Engineer: An exposed tryptophan on a helix marks this site on the target, a RapZ C-terminal domain-containing protein from Actinomycetes. The binder is a nanobody, numbered sequentially along its chain.

Target: METTPEDLSTLYREDHLQCVITSYGDGHHDAPTGDALRVDTRPLRNPPEDPEARDRMLHSNGLDPEVRRYVMATPGAKELVSQSAEKVRILLQRDNLRRWTGGPQQYRVDVHVVCGGGRHRSVAVAEEIAVHLRAAGIGCEVEHRHIDRPILT

Starting binder: QVQLVESGGGPVEAGGSLRLSCAASGRTSGIDSFAWFRQAPGKEREFLSVLTWSTGSASIADSVKGRFTMSRDPAKITVYLQMNGLKPEDTAVYYCAAETIIERIGRFKPKLRTDWGQGTQVTVSS

Here is the predicted structure of the unmutated complex.
Amino acid sequence: METTPEDLSTLYREDHLQCVITSYGDGHHDAPTGDALRVDTRPLRNPPEDPEARDRMLHSNGLDPEVRRYVMATPGAKELVSQSAEKVRILLQRDNLRRWTGGPQQYRVDVHVVCGGGRHRSVAVAEEIAVHLRAAGIGCEVEHRHIDRPILT
Amino acid sequence: QVQLVESGGGPVEAGGSLRLSCAASGRTSGIDSFAWFRQAPGKEREFLSVLTWSTGSASIADSVKGRFTMSRDPAKITVYLQMNGLKPEDTAVYYCAAETIIERIGRFKPKLRTDWGQGTQVTVSS
Repeated sequence: METTPEDLSTLYREDHLQCVITSYGDGHHDAPTGDALRVDTRPLRNPPEDPEARDRMLHSNGLDPEVRRYVMATPGAKELVSQSAEKVRILLQRDNLRRWTGGPQQYRVDVHVVCGGGRHRSVAVAEEIAVHLRAAGIGCEVEHRHIDRPILT
Repeated sequence: QVQLVESGGGPVEAGGSLRLSCAASGRTSGIDSFAWFRQAPGKEREFLSVLTWSTGSASIADSVKGRFTMSRDPAKITVYLQMNGLKPEDTAVYYCAAETIIERIGRFKPKLRTDWGQGTQVTVSS
């Protein structure tokens, strides 16, 4: 029966897509559509006041470990990530319950993570949520909708 | 393609406890969730609980909440239904079921399969 060399158990766990996380910038007026858990990262701090660090971070994005650490050091950031991941867990459990009891056929949870420009805060937080979900055995994919868009004024 | 074997049923006195087991074998990769159901004579099959395999999180039907709990042993690919405070109205055949993702059709809509065990009888005497 083996149509691929991969262990099917491993394939479904690694590629068993239960959650899709999309980061975006609301300043681009091009938000992702559809029902989703909304995670607002605009209250989190943006590049630091120090001019040299600020310049370096503005020329980077939320995938950069320095930017990621900076964003996550904001008071409340870790809680935002953990609470968002917990909400995903709850929604997945509810979807399984609904499937077994004759309810709607939902197979994944969508998460939309917003900041102003979509390059730093929302990207960093989306990646952190994915880390939490994967550590809990939840398969997820991350899309960064505006990471390559021009920096907004 | 998943075989499910329930065990742990049998006679029990009212107020007693039983732990049902459901061991999965065969093509167990892709199992998304397990569920327990029961069916008493002349009645429709009743949902009892569901466990999400990846997280181990379980939901219990209101009718048995507080008395029944669902859990797993990931190493044995086995789920359990712990039944406490049993009553004569809990008399039924108890079924384990699993929902498996057997094919992904793009990233949005998996192809699913449901497999059921043969059931195990629980008889609660007064």

Analyst: That is the target's Trp100, flanked by Asn96, Leu97 and Arg99. Every structure and outcome here is computed, not measured. Each design is compared with the baseline, the best so far.

Engineer: Binder Ser33, in CDR1, hydrogen-bonds to target Trp100. What does Ser33Lys do to the interaction?

Analyst: It is predicted to loosen it greatly, leaving no reliable binding pose. A long, charged side chain probably cannot fit beside the tryptophan.

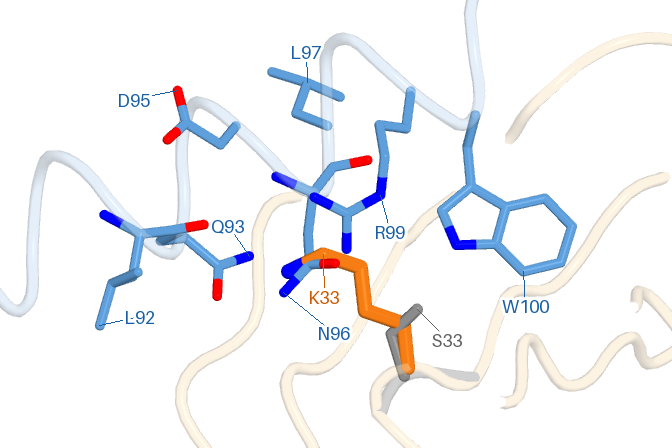
Ser33Lys overlaid on the baseline pose near target Asn96 and Trp100, with the old side chain gray, the new orange and target residues blue. Each close-up shows one of several predicted models, with close polar atoms joined by dashes; the discussion ignores those that don't recur across predictions.

Engineer: In CDR2, Thr52 hydrogen-bonds to target Gln93 and Asn96, and Ala58 grazes Gln93. CDR3's Glu103 brushes target Tyr12. What would you expect from Thr52Val, Ala58Thr and Glu103Ala?

Analyst: Weaker binding, probably. Val52 rests against Asn96 but lacks the hydroxyl for those hydrogen bonds. Thr58 gains a backbone bond to Gln93 while binder Val50 loses its own. The missing hydroxyl is a plausible cause, though it isn't isolated.

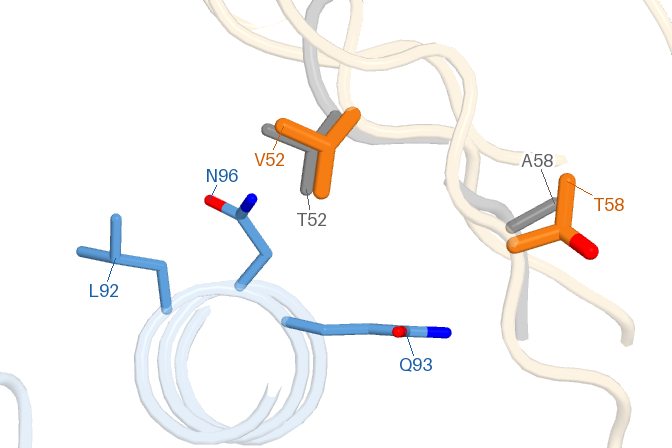
Thr52Val and Ala58Thr near target Gln93 and Asn96.

Engineer: Evaluate Ser59Asn, Glu103His and Phe108Trp. CDR2's Ser59 hydrogen-bonds to target Gln93 and touches Leu97, Glu103 skims Tyr12, and CDR3's Phe108 leans on target Arg108.

Analyst: A far worse binder in the prediction, with no dependable pose. Larger side chains may crowd the interface, but no single substitution can be blamed.

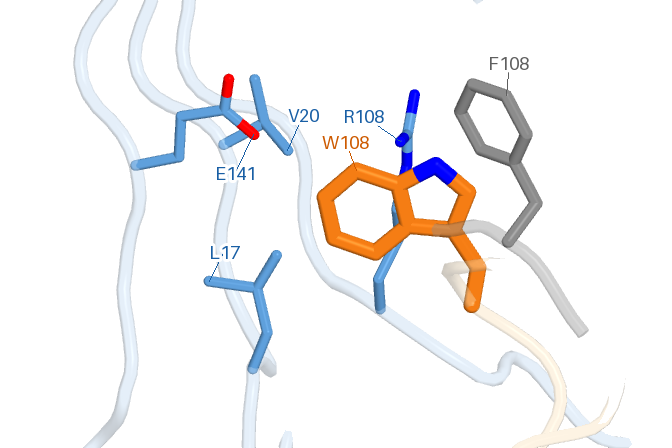
Phe108Trp near target Leu17, Arg108 and Glu141.

Engineer: Binder Ala97, at the base of CDR3, sits against target Trp100. Might Ala97Trp bind more poorly?

Analyst: Yes, much poorer binding is expected, and no convincing complex forms. Alanine's small size probably leaves room for the target's indole ring, space a second tryptophan would take.

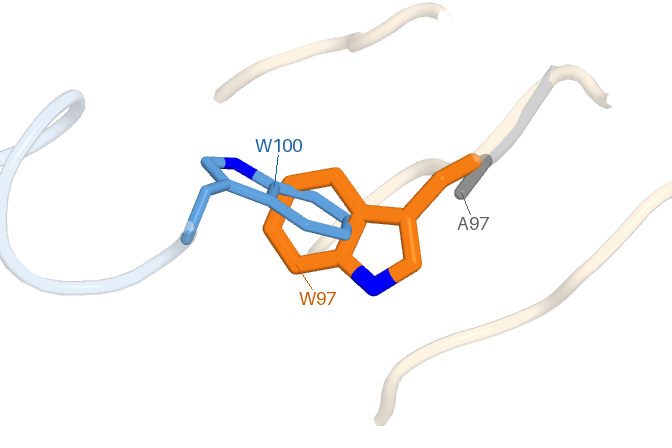
Ala97Trp overlaid on the baseline pose beside target Trp100.

Engineer: CDR1's Gly30 just reaches target Tyr12. Val50 touches target Asn96, Leu97 and Trp100, with a backbone bond to Gln93, and Ala97 meets Trp100. What do Gly30Arg, Val50Ala and Ala97Leu do?

Analyst: They loosen the predicted interaction severely, and the placement becomes uncertain. Trimming Val50 and enlarging Ala97 could both spoil the fit around Trp100, though Arg30 may contribute.

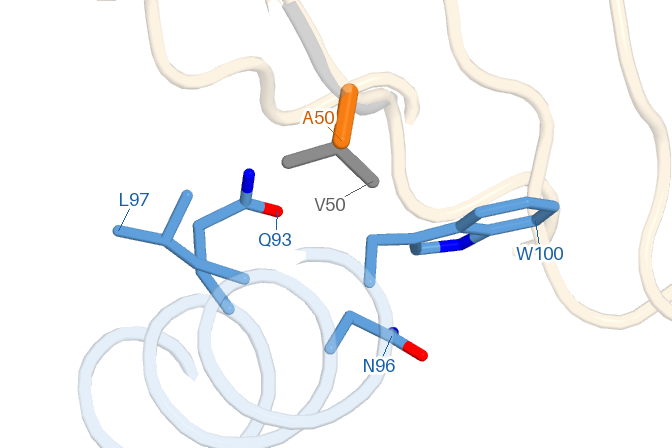
Val50Ala overlaid on the baseline pose near target Leu97 and Trp100.

Engineer: Ser33 bonds to target Trp100. In CDR3, Ile101 lies against target His16, while Arg104 touches Leu17 and hydrogen-bonds to Asp15's backbone. What should Ser33Thr, Ile101Pro and Arg104Lys give?

Analyst: Expect weaker binding, with a shifted pose. Lys104 forms a salt bridge with Asp15, but Thr33 touches Leu97 instead of bonding to Trp100, and both Pro101 and binder Asp32 lose His16. The new bridge apparently cannot compensate.

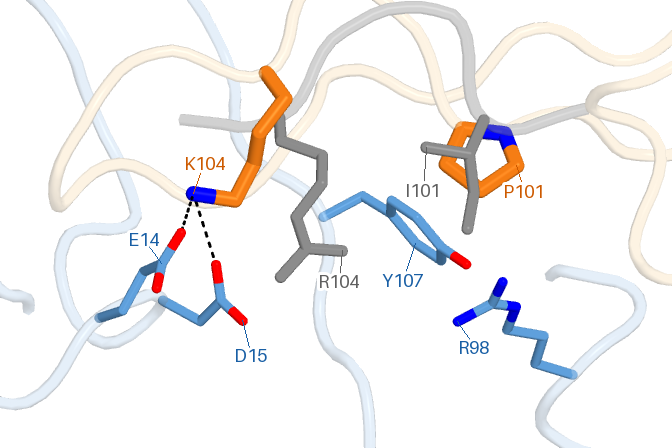
Arg104Lys and Ile101Pro near target Asp15 and Arg98, with the old binder overlaid on the new pose.

Engineer: Binder Arg107, in CDR3, touches target Val20 and forms a salt bridge with Glu141, close to target Arg108. Is Arg107Lys better, worse or equivalent?

Analyst: A better binder, as modelled, and the new baseline. Lys107 makes no lasting target contact here, so new bonds don't explain it. Relief of repulsion from Arg108 may outweigh the lost bridge.

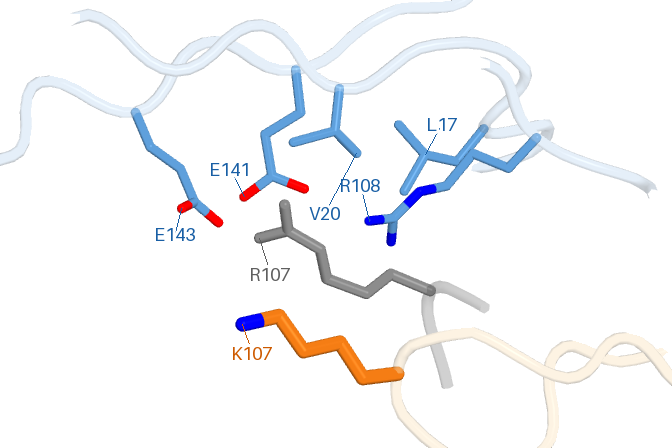
Arg107Lys near target Val20, Arg108 and Glu141.

Engineer: Gly30 has no consistent target contact in this baseline. Might Gly30Trp bind more poorly?

Analyst: Yes, far poorer binding is predicted, although Trp30 reaches target Ser9 and binder Leu112 gains target Arg99. Those contacts don't explain the drop. Perhaps CDR1 needs glycine's backbone freedom.

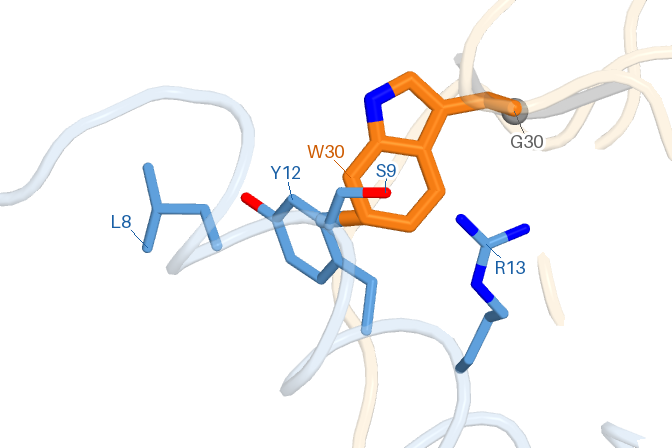
Gly30Trp near target Ser9 and Tyr12, with the old binder overlaid on the new pose.

Engineer: Ser33 still hydrogen-bonds to target Trp100. What does Ser33Thr do alone?

Analyst: It sharply loosens the modelled interaction, and no trustworthy pose emerges. Threonine keeps the hydroxyl, so its extra methyl may be awkward in this particular baseline.

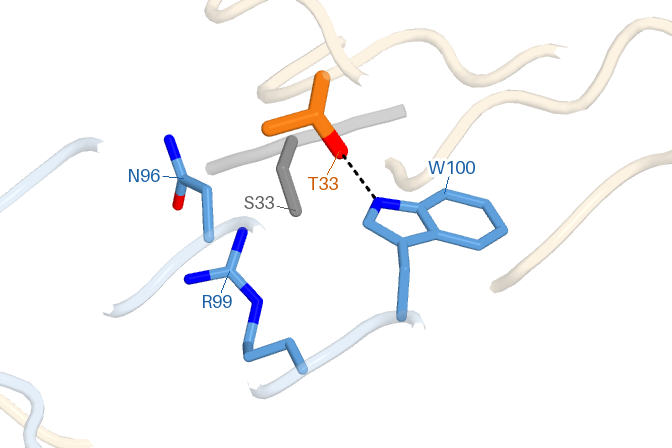
Ser33Thr near target Asn96, Arg99 and Trp100.

Engineer: CDR3's Ile102 and Glu103 have no stable target contacts, and Phe108 rests on target Arg108. What would you expect from Ile102Leu, Glu103Gly and Phe108Gly?

Analyst: Stronger binding, probably, and all three enter the baseline. The pose shifts: Leu102 lies along target Tyr12, Arg13 and Glu14, and Gly103 bonds backbone to backbone with Arg13 and Asp15. Gly108 gives up its contact. Binder Arg27 gains a salt bridge to Glu14, and Asp32 a hydrogen bond to target Asn96. The glycines may let CDR3 settle against the target loop, but credit belongs to the set.

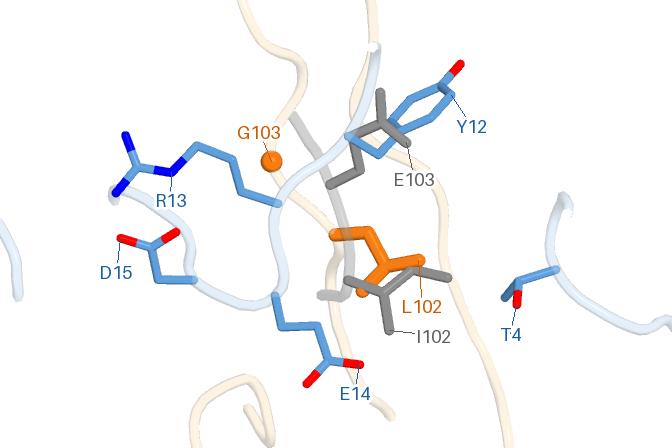
Ile102Leu and Glu103Gly near target Tyr12 through Asp15, with the old binder overlaid on the new pose.

Engineer: Evaluate Ser29Thr, Ala98Trp and Glu99Asp. CDR1's Ser29 grazes target Glu14. In CDR3, Ala98 brushes target Trp100, while Glu99 touches Trp100 and Arg99, forming a salt bridge with the latter.

Analyst: A much worse binder, by prediction. Asp99 keeps the bridge, Trp98 only skims Trp100, and Thr29 loses contact. The pose moves, breaking Arg27's bridge and Asp32's bond to Asn96. Added bulk or the shorter acid could be responsible.

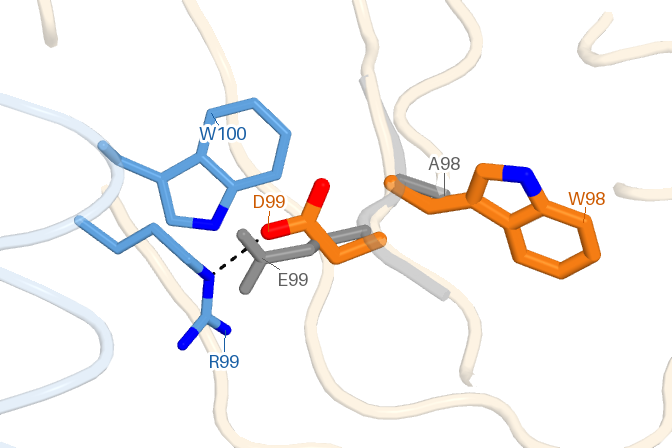
Glu99Asp and Ala98Trp near target Arg99 and Trp100, with the old binder overlaid on the new pose.

Engineer: CDR1's Asp32 bonds to target Asn96 and forms a salt bridge with Arg99, while Ala58 grazes Gln93. Might Asp32Arg with Ala58Thr bind more poorly?

Analyst: Yes, poorer binding is expected. Arg32 bonds to Asn96 and target Tyr107's backbone, but the bridge is gone, and Thr58 still only grazes Gln93. The pose shifts, costing Arg27 and Ile101 their contacts. Reversing the charge near Arg99 is a likely cause, though Thr58 isn't excluded.

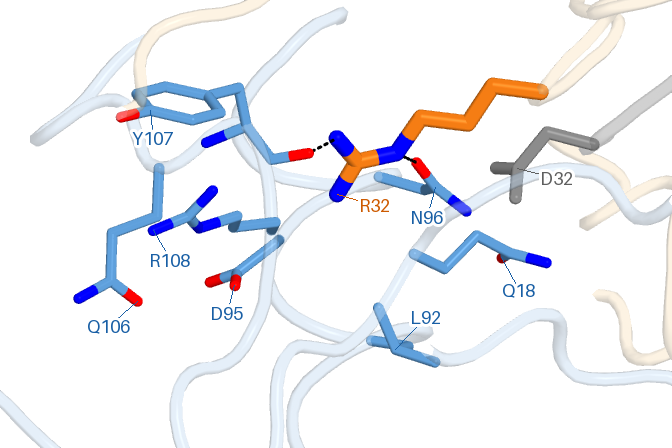
Asp32Arg near target Asn96 and Tyr107.

Engineer: Binder Arg104 now lies against target Tyr12 and hydrogen-bonds to it. What does Arg104Phe do?

Analyst: It loosens the predicted interaction. Phe104 merely brushes target Leu17 and Arg108, and binder Arg27 and Leu102 lose Glu14. A ring with no hydrogen-bond donor seems ill suited to this polar loop.

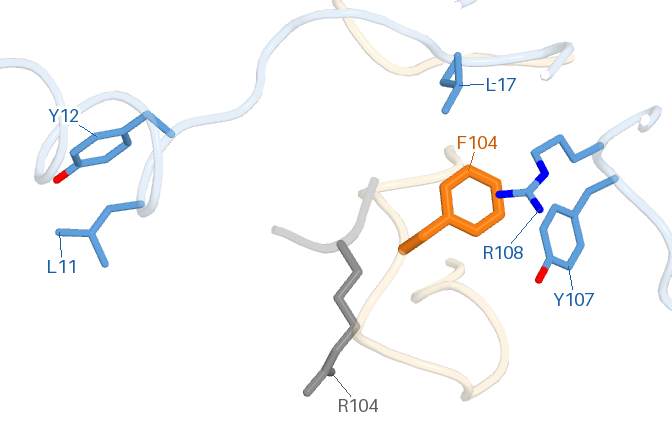
Arg104Phe near target Tyr12, Leu17 and Arg108.

Engineer: CDR3's Lys109 lightly touches target Tyr12. What would you expect from Lys109Arg?

Analyst: Expect roughly unchanged binding, so the baseline stays. Arg109 touches Tyr12 just as lightly, though binder Arg27 rests less closely on Glu14. This peripheral position seems to accept either positive side chain.

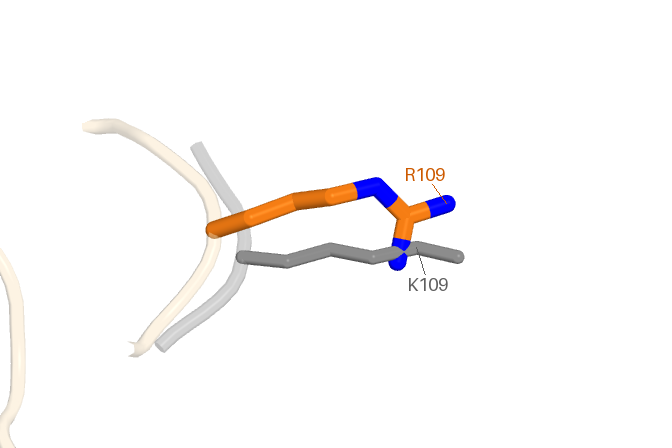
Lys109Arg, with no target residue close enough to draw.

Engineer: Evaluate Thr52Ile with Pro110Lys. Thr52 bonds to target Gln93 and Asn96, and CDR3's Pro110 sits against target Tyr107.

Analyst: A far worse predicted binder, without a settled pose. Isoleucine, like valine, removes the hydroxyl, while lysine replaces a rigid ring with a flexible charge. Either could matter.

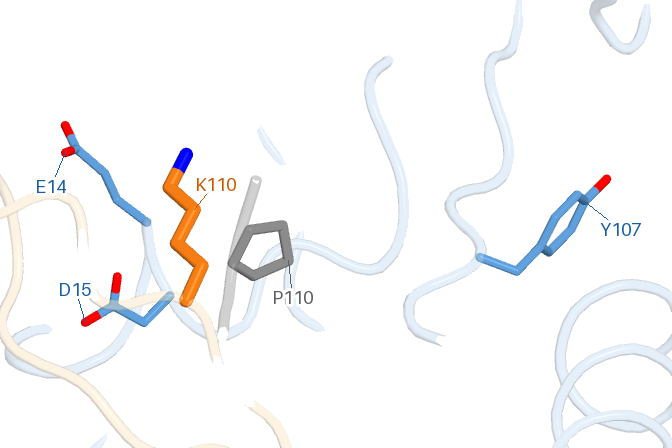
Pro110Lys near target Asp15 and Tyr107.

Engineer: Ser33 now touches target Asn96 while bonding to Trp100, and CDR3's Lys111 lies against target Tyr12. Might Ser33Thr with Lys111His bind more poorly?

Analyst: No, it should bind better in the model, and both join the baseline. Thr33 keeps serine's contacts, while His111 only grazes Tyr12. Binder Gly30 and Ile31 gain backbone bonds to target His16, and Ser54 bonds to Gly137's backbone, although Asp32 loses its bond to Asn96. Ser33Thr fared badly alone earlier, so the reworked CDR3 or His111 may be what accommodates it.

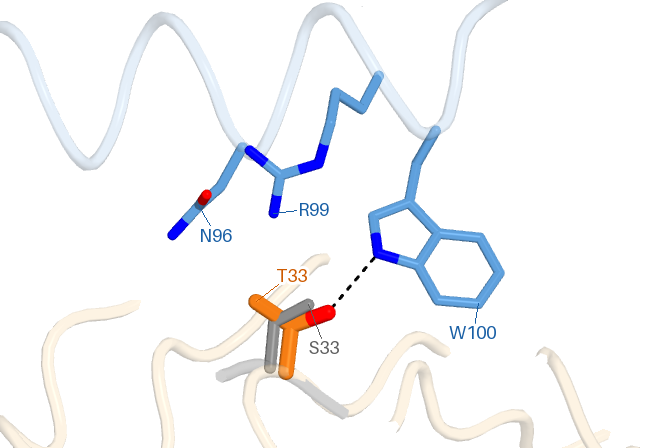
Ser33Thr beside target Asn96, Arg99 and Trp100.

Engineer: CDR2's Ser54 hydrogen-bonds to target Gln18 and Gly137's backbone. What does Ser54Gly do?

Analyst: It is predicted to loosen the interaction greatly, leaving the pose unresolved. Glycine removes the hydroxyl and adds flexibility, probably freeing the tip of CDR2.

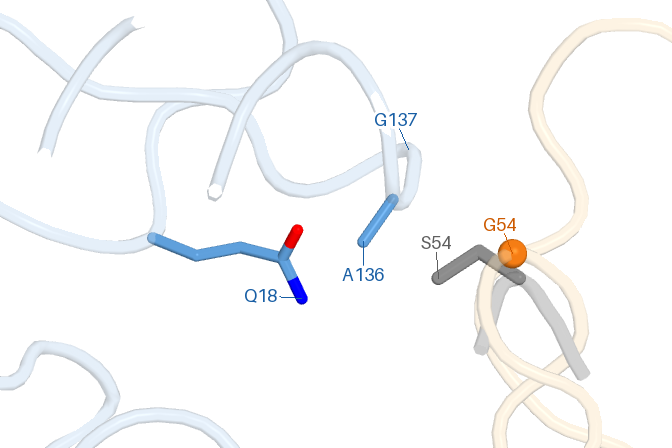
Ser54Gly near target Gln18 and Gly137.

Engineer: CDR2's Ser57 hydrogen-bonds to target Arg89, Ala97 meets Trp100, and Pro110 meets Tyr107. What would you expect from Ser57Gln, Ala97Asn and Pro110Ile?

Analyst: Much weaker binding, likely, with no credible pose. The causes can't be separated, but every design enlarging Ala97 fares badly, consistent with crowding at Trp100.

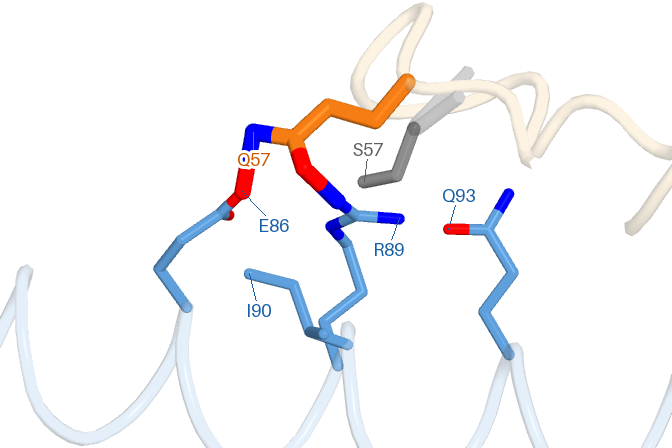
Ser57Gln near target Arg89 and Gln93.

Engineer: Which design is best overall?

Analyst: The one carrying Ser33Thr, Ile102Leu, Glu103Gly, Arg107Lys, Phe108Gly and Lys111His. It has a well-defined modelled interface and is predicted to bind far better than the start.

Its sequence: QVQLVESGGGPVEAGGSLRLSCAASGRTSGIDTFAWFRQAPGKEREFLSVLTWSTGSASIADSVKGRFTMSRDPAKITVYLQMNGLKPEDTAVYYCAAETILGRIGKGKPHLRTDWGQGTQVTVSS

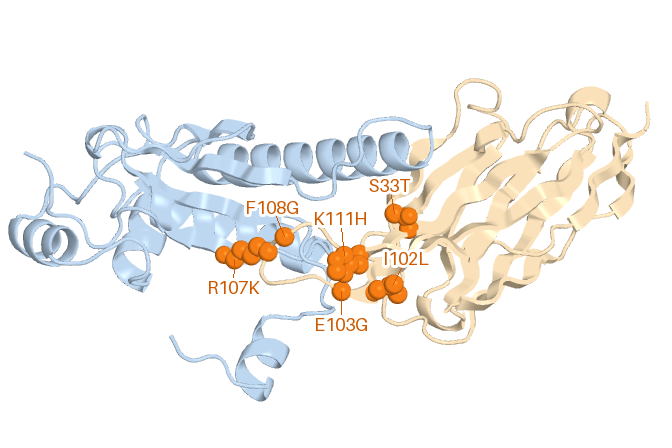
The final complex, with the target pale blue, the binder pale orange and side chains that differ from the start as orange spheres.

Engineer: What does this target want from a binder?

Analyst: The predictions favor a pocket for target Trp100, lined by binder Ala35, Phe37, Phe47, Val50, Ala97 and Trp116, with a small hydroxyl side chain at 33, serine or threonine depending on context. They favor acids at binder positions 32 and 99 facing target Arg99. In CDR2, short hydroxyl side chains at 52, 54, 57 and 59 bond to target Gln18, Arg89, Gln93 and Asn96.

CDR3 appears to do best following the target loop from Leu11 to Leu17, with glycines at 103 and 108 as part of that arrangement. In the best design, binder Arg104 pairs with target Asp15, Lys107 reaches Glu141 and Glu143, and Pro110 rests on target Tyr107. The predictions argue against bulk at binder positions 30 and 97, lysine at 33, phenylalanine at 104 and loss of Ser54's hydroxyl. Less certainly, they discourage a positive charge at 32 and purely hydrophobic side chains at 52.